# Mutating a minibinder against a PhnB-like domain-containing protein

The target was a bacterial PhnB-like domain-containing protein.

Target sequence: MDANPAKIVPHLWYAREAEEAARFYASVFPASRVEEVTTLPADSPSGPAGTVTVVRFTLFGQPFMAISAGPHDPFNDAVSFLVLCEDQEEVDRYWGAFLRDGAEPQACGWIVDRFGVRWQIVPRRLHEMLGDPDPTRAGRVAEEMLRQVKLDLARLEEAYRAAPPVDPSR

Starting binder: GRFFVTVPLKNPEKFLKSIPGAKLIKEDEDIKTYYYENDDLKVTFIINMGKKKYNGKSFVVIIIDV

Backbone model:
């Protein structure tokens, strides 16, 4: 199937695990697969010809590329992938898959996979609640989110619906 | 419109120094809320300071209304 190719493709530099990482993500997310694994035919600082691997893969229909080319700067919190889940079952499924693979949970739906890539596993509804023009509702949801590790949509909804505090100056 | 982000903070005290025009408007345990506004935008910073209760992790939610 020929689709209009994306003009921006996330390109991730792993030390040696690019294929392993891509296959893991493709096993977790629907509509996801490893498309191509190619070994570069030239010597590099990472080793002789044939040791550098380039991986093309798709997650949720979004094309990605990854390279195994030896140690480089580690992944960090400056870049993360936001996964918008439709319900708690989807949150639990992806979070659990990452944990079973050795990911390190952080907070607020952030998780660092065992390769160091940062992910946010969040219910789409959270963004709707934080987007509410009532700053009191958005603030309560943000406070509840800041107390969570894996996001719990029911608790976020409860914070969203809570009555505002009585203002004693009124 | 409204914009929002939730991001980790390596050093919440350093982050607070980077927003000197914002004023503390609420504090509940380890969560502090700072607010800034001018003619063009309103910004709310809701910061968990990363104490033991939150696994030592510090995060900020930034809400911007334009």
């Amino acid at each position: 199937m020929d689709a209009n190719p994306a003009k921006i493709v996330p390109h991730l530099w792993y030390a040696r695990e690019a294929e392993e990482a891509a296959r893991f993500y493709a096993s977790v997310f629907p509509a996801s697969r490893v498309e191509e694994v190619t070994t570069l035919p030239a010597d590099s600082p990472s080793g002789p010809a044939g040791t550098v691997t380039v991986v093309r893969f798709t997650l949720f229909g979004q094309p990605f590329m990854a390279i195994s080319a030896g140690p480089h700067d580690p992944f960090n919190d400056a870049v993360s992938f936001l996964v918008l889940c439709e319900d708690q079952e989807e949150v639990d499924r992806y979070w659990g898959a990452f944990l079973r693979d050795g990911a390190e949970p952080q907070a607020c739906g952030w998780i660092v996979d065992r390769f160091g890539v940062r992910w946010q596993i969040v219910p789409r509804r959270l963004h709707e609640m934080l987007g509410d023009p009532d700053p009191t509702r958005a603030g309560r949801v943000a406070e509840e989110m800041l107390r969570q590790v894996k996001l719990d949509l029911a608790r976020l909804e409860e914070a969203y619906r809570a009555a505002p505090p009585v203002d004693p100056s009124r | 419109g409204r914009f929002f982000v939730t991001v980790p903070l390596k050093n919440p005290e350093k982050f607070l120094k980077s927003i000197p025009g914002a004023k503390l408007i609420k504090e509940d345990e380890d969560i502090k809320t700072y607010y800034y506004e001018n003619d063009d935008l309103k910004v709310t910073f809701i910061i968990n300071m990363g104490k033991k209760k939150y696994n030592g992790k510090s995060f900020v939610v930034i809400i911007i209304d334009v």

All structures and binding effects described here were computed, not measured.

## The binder's strands and surrounding positions

The first variant changed the binder's Glu13 to Lys in helix 1, Asn48 to Asp in strand 4, and Tyr54 to Asn in a loop. The starting binder, which served as the working design, had no reliable placement on the target, so these residues had no assignable contacts. With the mutations, predicted binding held steady. The placement stayed uncertain, and the variant was set aside.

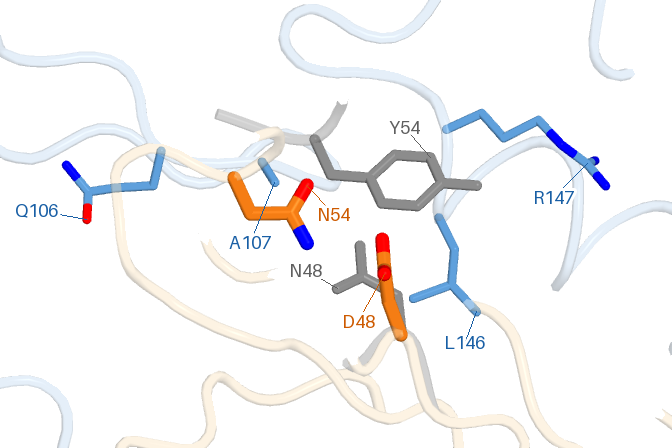
Binder Tyr54 to Asn and Asn48 to Asp near target Gln106, Ala107, Leu146 and Arg147, with old side chains gray, new ones orange and target residues blue. Only one of the repeated predictions is pictured each time, with dashes for its possible hydrogen bonds; a bond that most other predictions lack is treated as absent in the text.

Ile63 to Val shortened a strand 5 side chain with no established partner. For this binder, the modelled association was on par with the working design. Removing a methyl group left the pose unresolved, and Ile63 stayed.

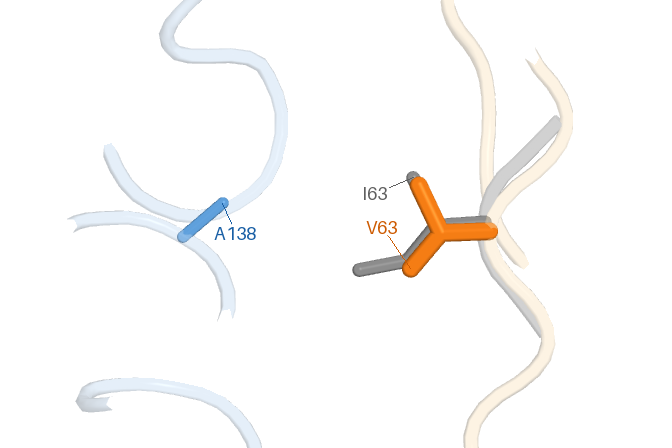
Binder Ile63 to Val near target Ala138.

Phe59 to Tyr added a hydroxyl to another strand 5 residue whose contacts were unknown. The mutation appeared to have no effect on predicted binding. Without a dependable pose, this said little about whether the target tolerated a hydroxyl there.

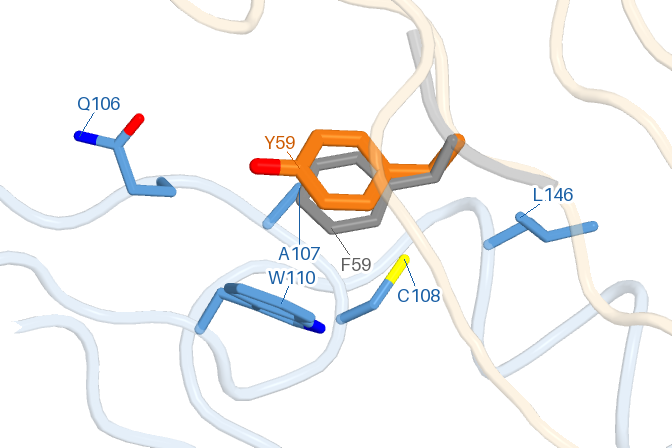
Binder Phe59 to Tyr near target Gln106, Ala107, Cys108, Trp110 and Leu146.

Phe59 to Trp enlarged the same ring. Afterward, the binder was expected to hold on about as tightly as the working design. The extra aromatic surface produced no defined interface, and phenylalanine was retained.

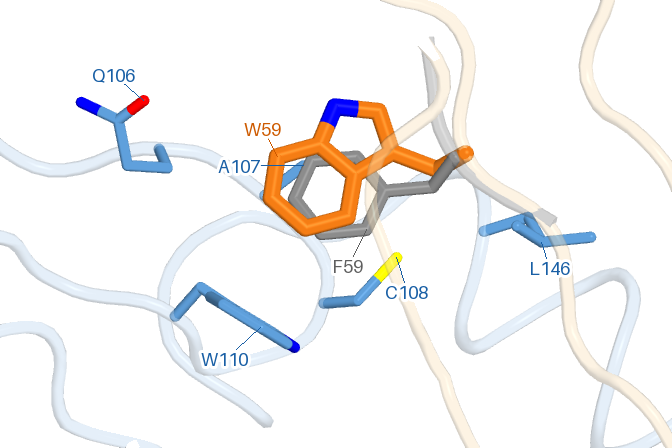
Binder Phe59 to Trp near target Gln106, Ala107, Cys108, Trp110 and Leu146.

The next variant combined Phe4 to Ala in strand 1 with Phe59 to Glu, again at positions without known partners. Computed affinity decreased, and the pair was dropped. No trustworthy contacts emerged to explain this, though losing both rings may have removed useful hydrophobic surface.

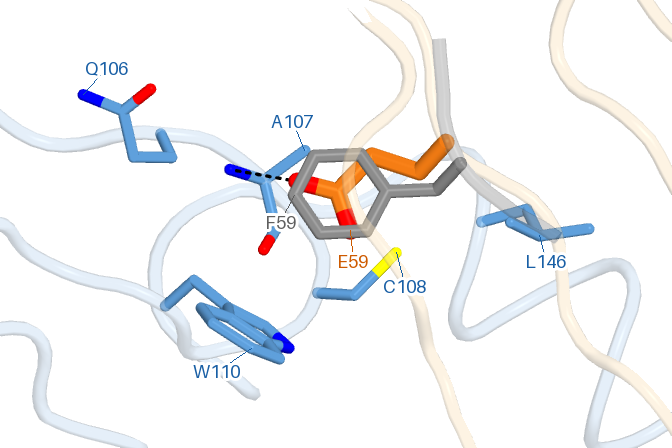
Binder Phe59 to Glu near target Gln106, Ala107, Cys108, Trp110 and Leu146.

Thr6 to Ile in strand 1 came with Ile47 to Ser in strand 4; neither old residue could be placed against the target. In terms of predicted binding, this was neither a gain nor a loss. The pose remained undefined, and neither mutation was kept.

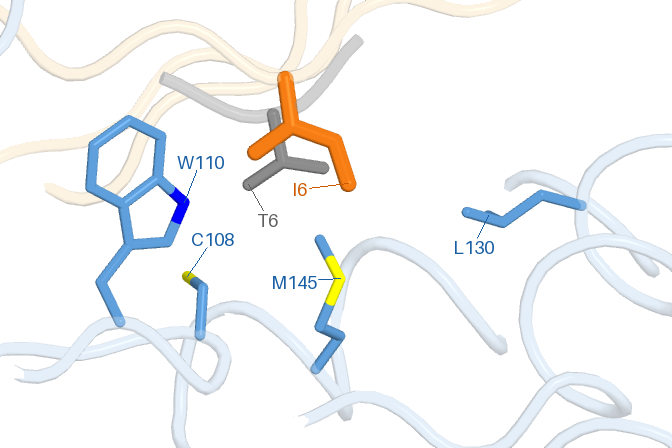
Binder Thr6 to Ile near target Cys108, Trp110, Leu130 and Met145.

Pro8 to Ala in strand 1, Lys57 to Ala in a loop, and Phe59 to Met were tried together, all without established contacts. With these mutations, modelled binding weakened, and they were discarded. The variant also lacked a reliable pose, so the loss could not be traced to any one position.

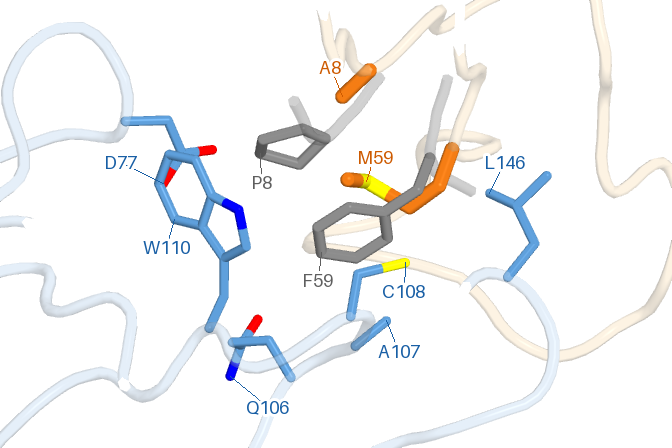
Binder Phe59 to Met and Pro8 to Ala near target Asp77, Gln106, Ala107, Cys108, Trp110 and Leu146.

Thr6 to Ala and Val61 to Ile shrank one side chain in strand 1 and enlarged one in strand 5, neither with a known partner. The predicted association matched that of the working design. No interface took shape, and both original residues stayed.

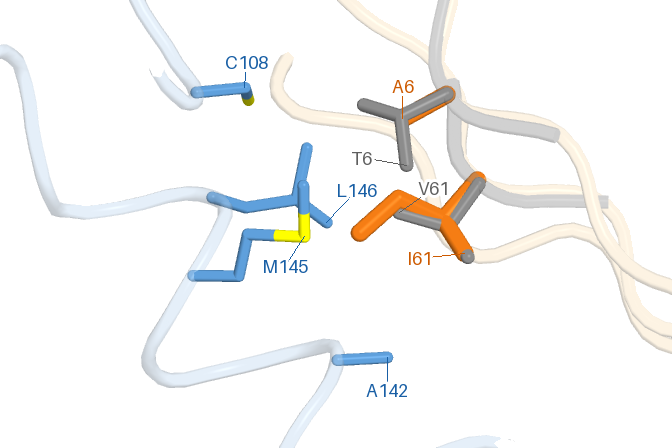
Binder Thr6 to Ala and Val61 to Ile near target Cys108, Ala142, Met145 and Leu146.

Ile47 to Asn put an amide in place of a hydrophobic side chain with no assigned contacts. It appeared to leave computed binding unchanged. The placement was still uncertain, and the starting sequence remained the working design.

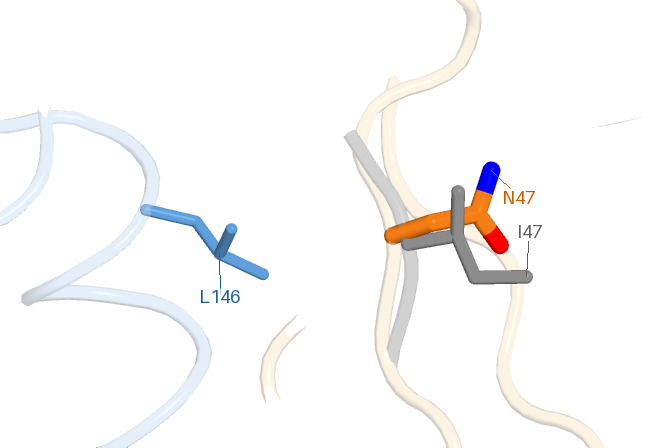
Binder Ile47 to Asn near target Leu146.

## The surface around target Leu146 and Met145

Tyr54 to Asn was then tried alone, replacing a loop aromatic that had no defined partner. After this mutation, the binder was predicted to hold on more tightly, and it became the working design. A credible pose emerged, with Asn54 resting against the target's Ala107 and hydrogen bonding to the backbone of its Leu146. A short polar side chain may have fitted this spot better than a bulky ring. The same mutation had brought no gain in the first variant, suggesting that Lys13, Asp48 or both had offset it.

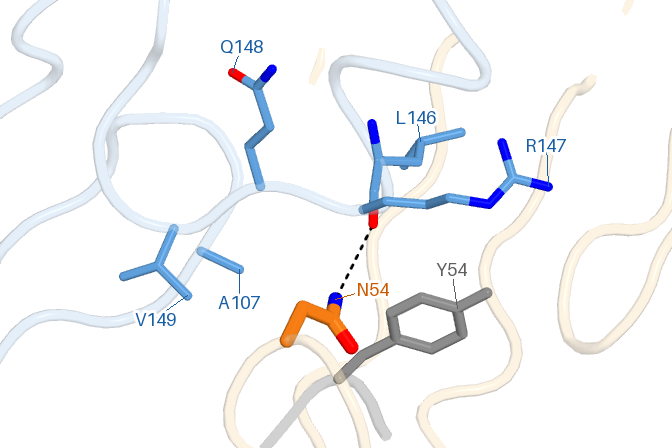
Binder Tyr54 to Asn near target Ala107, Leu146, Arg147, Gln148 and Val149.

Ile46 to Phe altered a strand 4 residue that lay against the target's Leu146. Modelled affinity increased, and the mutation was carried forward. The ring settled onto Gly139, Ala142 and Glu143 of a target helix, where the small glycine and alanine probably left room for a broad, flat side chain. Elsewhere, the binder's Ile31 took up contact with target Leu146, its Asp30 formed a salt bridge with target Arg147, and its Thr6 gained a backbone hydrogen bond to target Trp110. Binder Asp28 also no longer sat close to the like charge of target Glu143.

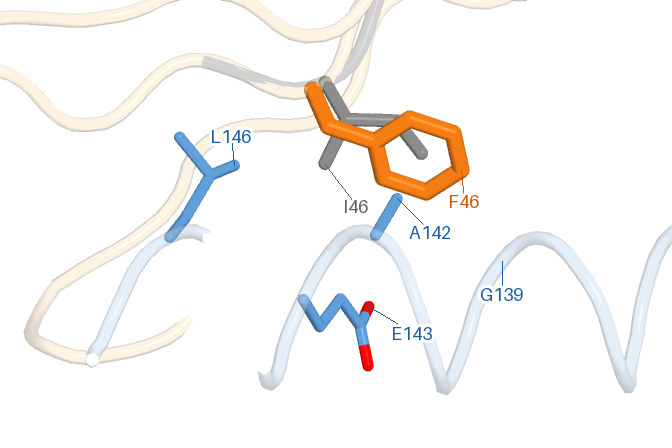
Binder Ile46 to Phe near target Gly139, Ala142, Glu143 and Leu146.

Thr6 to Val was paired with Ile47 to Val. Thr6 had touched the target's Cys108 and Met145 besides making its backbone hydrogen bond, while Ile47 only grazed target Leu146. In terms of predicted binding, the pair was an improvement, and both were kept. Val6 retained only the Met145 contact, Val47 remained marginal, and the binder's Arg2 reached target Pro133. Replacing a hydroxyl with a methyl plausibly suited the nonpolar methionine, but the contacts did not clearly explain the gain, and neither mutation was tested alone.

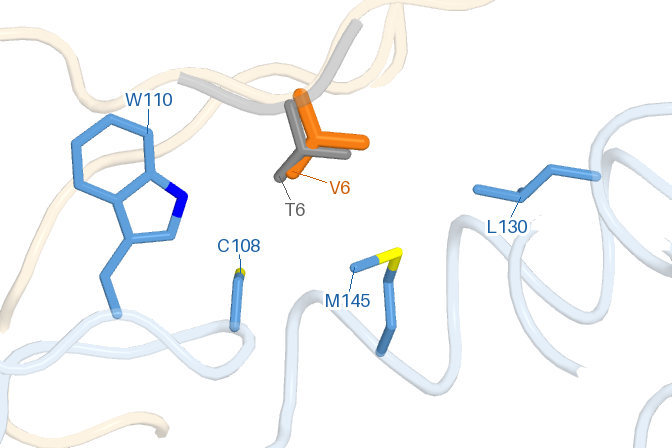
Binder Thr6 to Val near target Cys108, Trp110, Leu130 and Met145.

## Strand 5 and the binder's loops

Lys57 to Arg, Phe59 to Ile and Val61 to Glu came together. Lys57 had lain against the target's Gln106 and Ala107, Phe59 against those residues plus Cys108 and Trp110, and Val61 against Ala142, Met145 and Leu146. With these mutations, predicted binding weakened sharply, and the variant was rejected. The binder no longer had a reliable pose. Forcing a carboxylate into the hydrophobic patch around position 61 was a likely cost, as was losing the ring at 59, though their effects could not be separated.

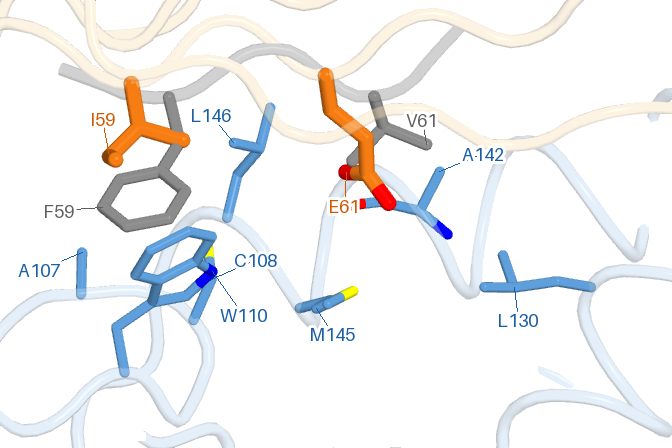
Binder Val61 to Glu and Phe59 to Ile near target Ala107, Cys108, Trp110, Leu130, Ala142, Met145 and Leu146.

Ala22 to Leu, Lys51 to Thr and Ser58 to Ala changed loop residues that had no consistent contact with the target. For this binder, the modelled association was favored over the working design, and all the mutations were adopted. The new residues made no lasting contact either. However, binder Val6 gained the backbone hydrogen bond to target Trp110, Lys53 met target Arg147, and Asn55 met target Val149. Binder Asn54 lost its contact with target Arg147 and its hydrogen bond to target Leu146. Any benefit was presumably indirect, perhaps through loop shape.

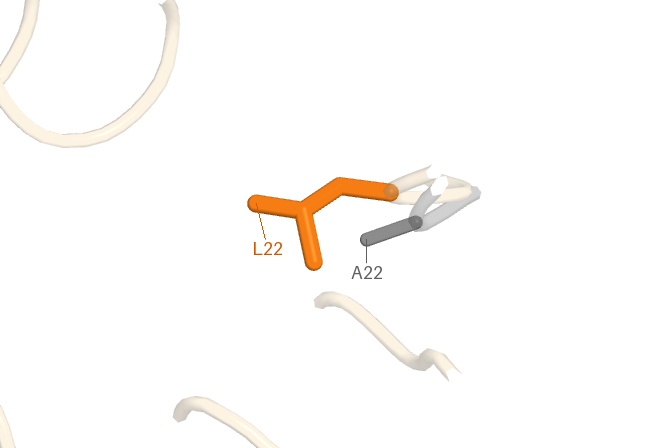
Binder Ala22 to Leu, with no target residue close enough to be drawn.

Val47 to Ile and Asn54 to Tyr restored two starting residues. Val47 had just brushed the target's Leu146, and Asn54 had rested on its Ala107. The reversions appeared to impair predicted binding and were not kept. Ile47 stayed peripheral, while Tyr54 touched target Gln106 as well as Ala107. Binder Asn55 lost its hydrogen bond to the backbone of target Pro105, and binder Lys57 paired with target Asp77 but also approached the positive target Arg118. The large ring may have displaced the loop, consistent with the earlier gain from removing it.

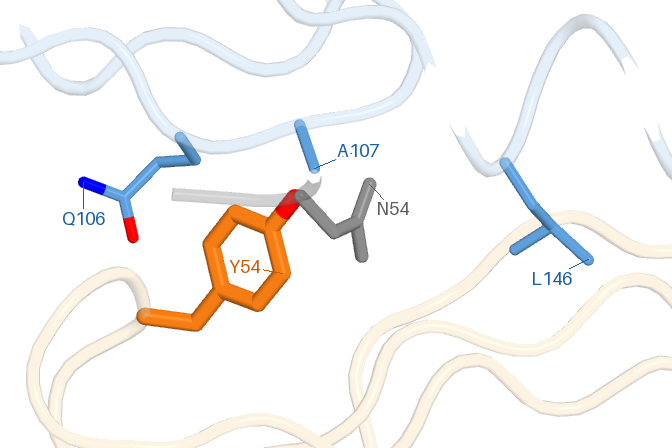
Binder Asn54 to Tyr near target Gln106, Ala107 and Leu146, with the old binder laid onto the new pose.

Asn54 to Gln and Val61 to Ile each added a carbon. Asn54 had contacted the target's Ala107, and Val61 its Ala142, Met145 and Leu146. Afterward, the binder was expected to hold on more loosely, so the working design stood. Both residues kept those partners, and Gln54 even hydrogen bonded to the backbone of target Leu146, so that bond alone did not ensure a gain. Binder Asn55 lost its hydrogen bond to the backbone of target Gln106, and Lys57 again approached target Asp77 and Arg118. Either larger side chain may have disturbed a snug fit.

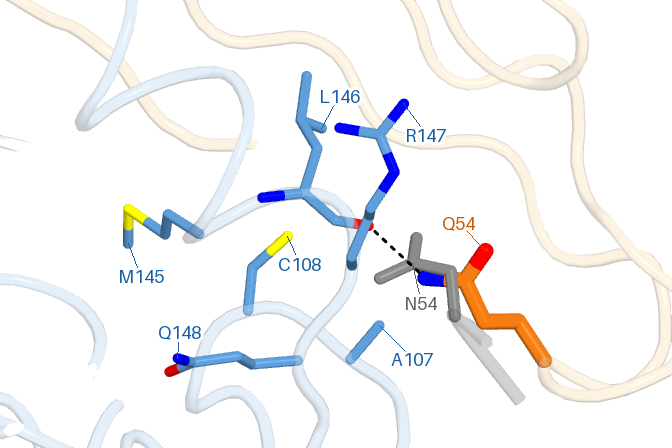
Binder Asn54 to Gln near target Ala107, Cys108, Met145, Leu146, Arg147 and Gln148.

## Strand 1 and the surface around target Trp110

Pro8 to Ile replaced a residue seated against the target's Asp77 and Trp110. Computed affinity fell steeply, and proline was retained. Ile8 touched the same partners, but the backbone hydrogen bond from binder Val6 to target Trp110 disappeared, as did that from binder Asn55 to target Gln106. Proline's compact, rigid ring may have held strand 1 in a shape that another hydrophobic residue could not reproduce.

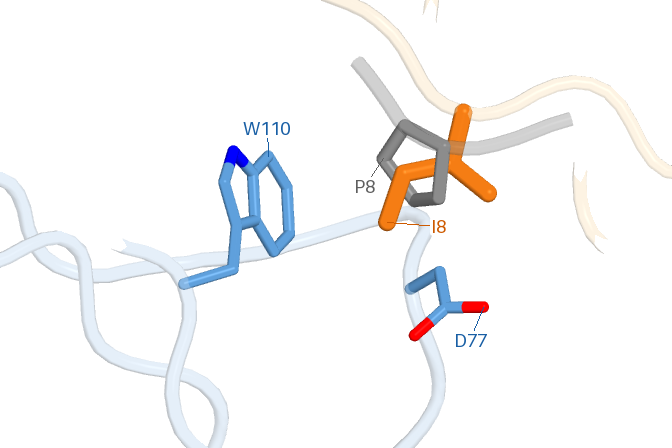
Binder Pro8 to Ile near target Asp77 and Trp110.

Val6 to Ser was combined with Ile31 to Leu in strand 3. Val6 had touched the target's Met145 and bonded through the backbone to Trp110, while Ile31 covered target Glu143, Leu146 and Arg147. In terms of predicted binding, this was a large step backward, and it was rejected. Ser6 kept the backbone bond and added another hydrogen bond to Trp110, but left Met145. Leu31 lost Glu143, binder Asp30 lost its salt bridge to target Arg147, and binder Arg2 lost its bond to the backbone of target Leu130. The added polar contact apparently could not compensate, though either mutation could have driven the loss.

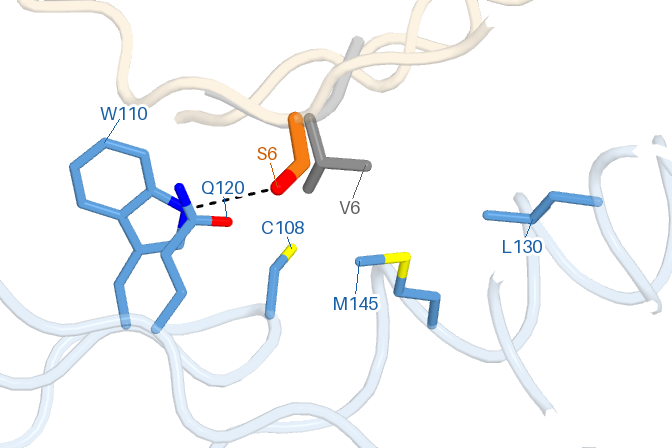
Binder Val6 to Ser near target Cys108, Trp110, Gln120, Leu130 and Met145.

Phe4 to Met came with Phe59 to Tyr. Phe4 had rested on the target's His127 and Leu130, and Phe59 on its Gln106, Ala107, Cys108 and Trp110. With these mutations, modelled binding weakened greatly, and neither was kept. Met4 exchanged His127 for target Gly131, Tyr59 lost Gln106, and binder Asp28 moved close to the negative target Glu143. Tyr59 alone had been neutral, but only before a pose existed. Here the flexible methionine, the added hydroxyl or both may have spoiled the packing.

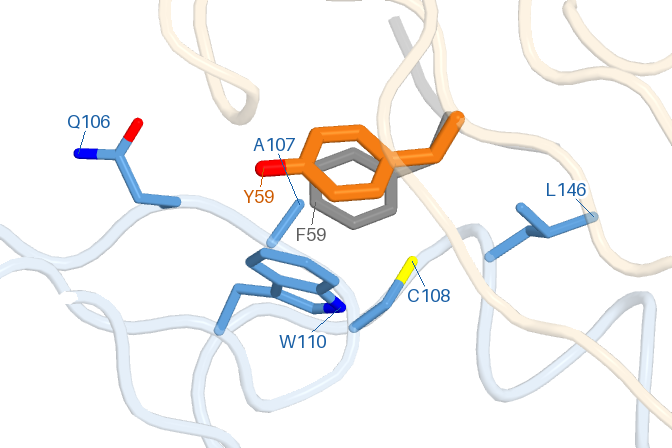
Binder Phe59 to Tyr near target Gln106, Ala107, Cys108, Trp110 and Leu146.

## What the target wants from a binder

The best design carried Thr6 to Val, Ala22 to Leu, Ile46 to Phe, Ile47 to Val, Lys51 to Thr, Tyr54 to Asn and Ser58 to Ala. It had a confidently modelled interface and was predicted to bind far better than the starting binder.

Final binder: GRFFVVVPLKNPEKFLKSIPGLKLIKEDEDIKTYYYENDDLKVTFFVNMGTKKNNGKAFVVIIIDV

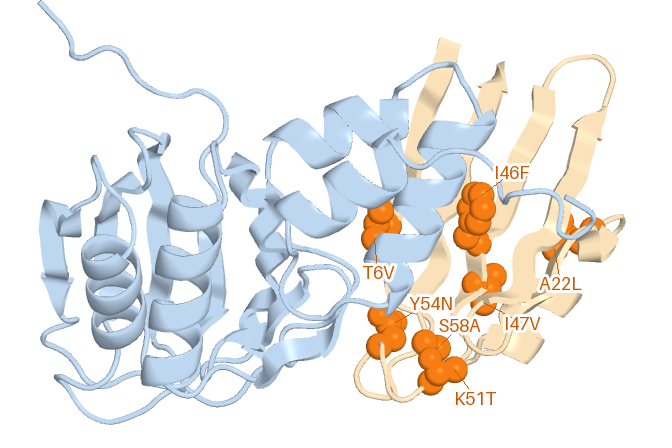
The whole final complex, with the target pale blue, the binder pale orange and side chains that differ from the start as orange spheres.

The predictions favored a hydrophobic sheet face spanning the target's strand residues Gln106 to Trp110 and its helix from Ala138 to Arg147. Against the helix, they favored an aromatic at binder position 46, over target Gly139 and Ala142, and compact nonpolar residues at 6 and 61, beside target Met145, with Ile31 and Ile63 extending the patch. Toward target Trp110, they favored proline at binder position 8 and phenylalanine at 59, while binder Phe4 covered target His127 and Leu130. The evidence was most direct for Asn54, Phe46 and Pro8, each tested by a single mutation.

Around the rim, the favored design placed a short amide at binder position 54, with Asn55 and Arg2 hydrogen bonding to the target's backbone. Its charges were mostly complementary: binder Asp28 and Asp30 paired with target Arg147, and binder Lys26 with target Glu143, although binder Lys53 remained near Arg147.

The predictions argued against a bulky residue at binder position 54 and against replacing Pro8. Less directly, since these mutations came in combinations, they disfavored a charge at 61, a small polar residue at 6, and replacing the phenylalanines at 4 and 59. A salt bridge from binder Lys57 to target Asp77 recurred in variants predicted to be weaker, so an added polar contact appeared to be a poor substitute for close packing and intact backbone hydrogen bonds.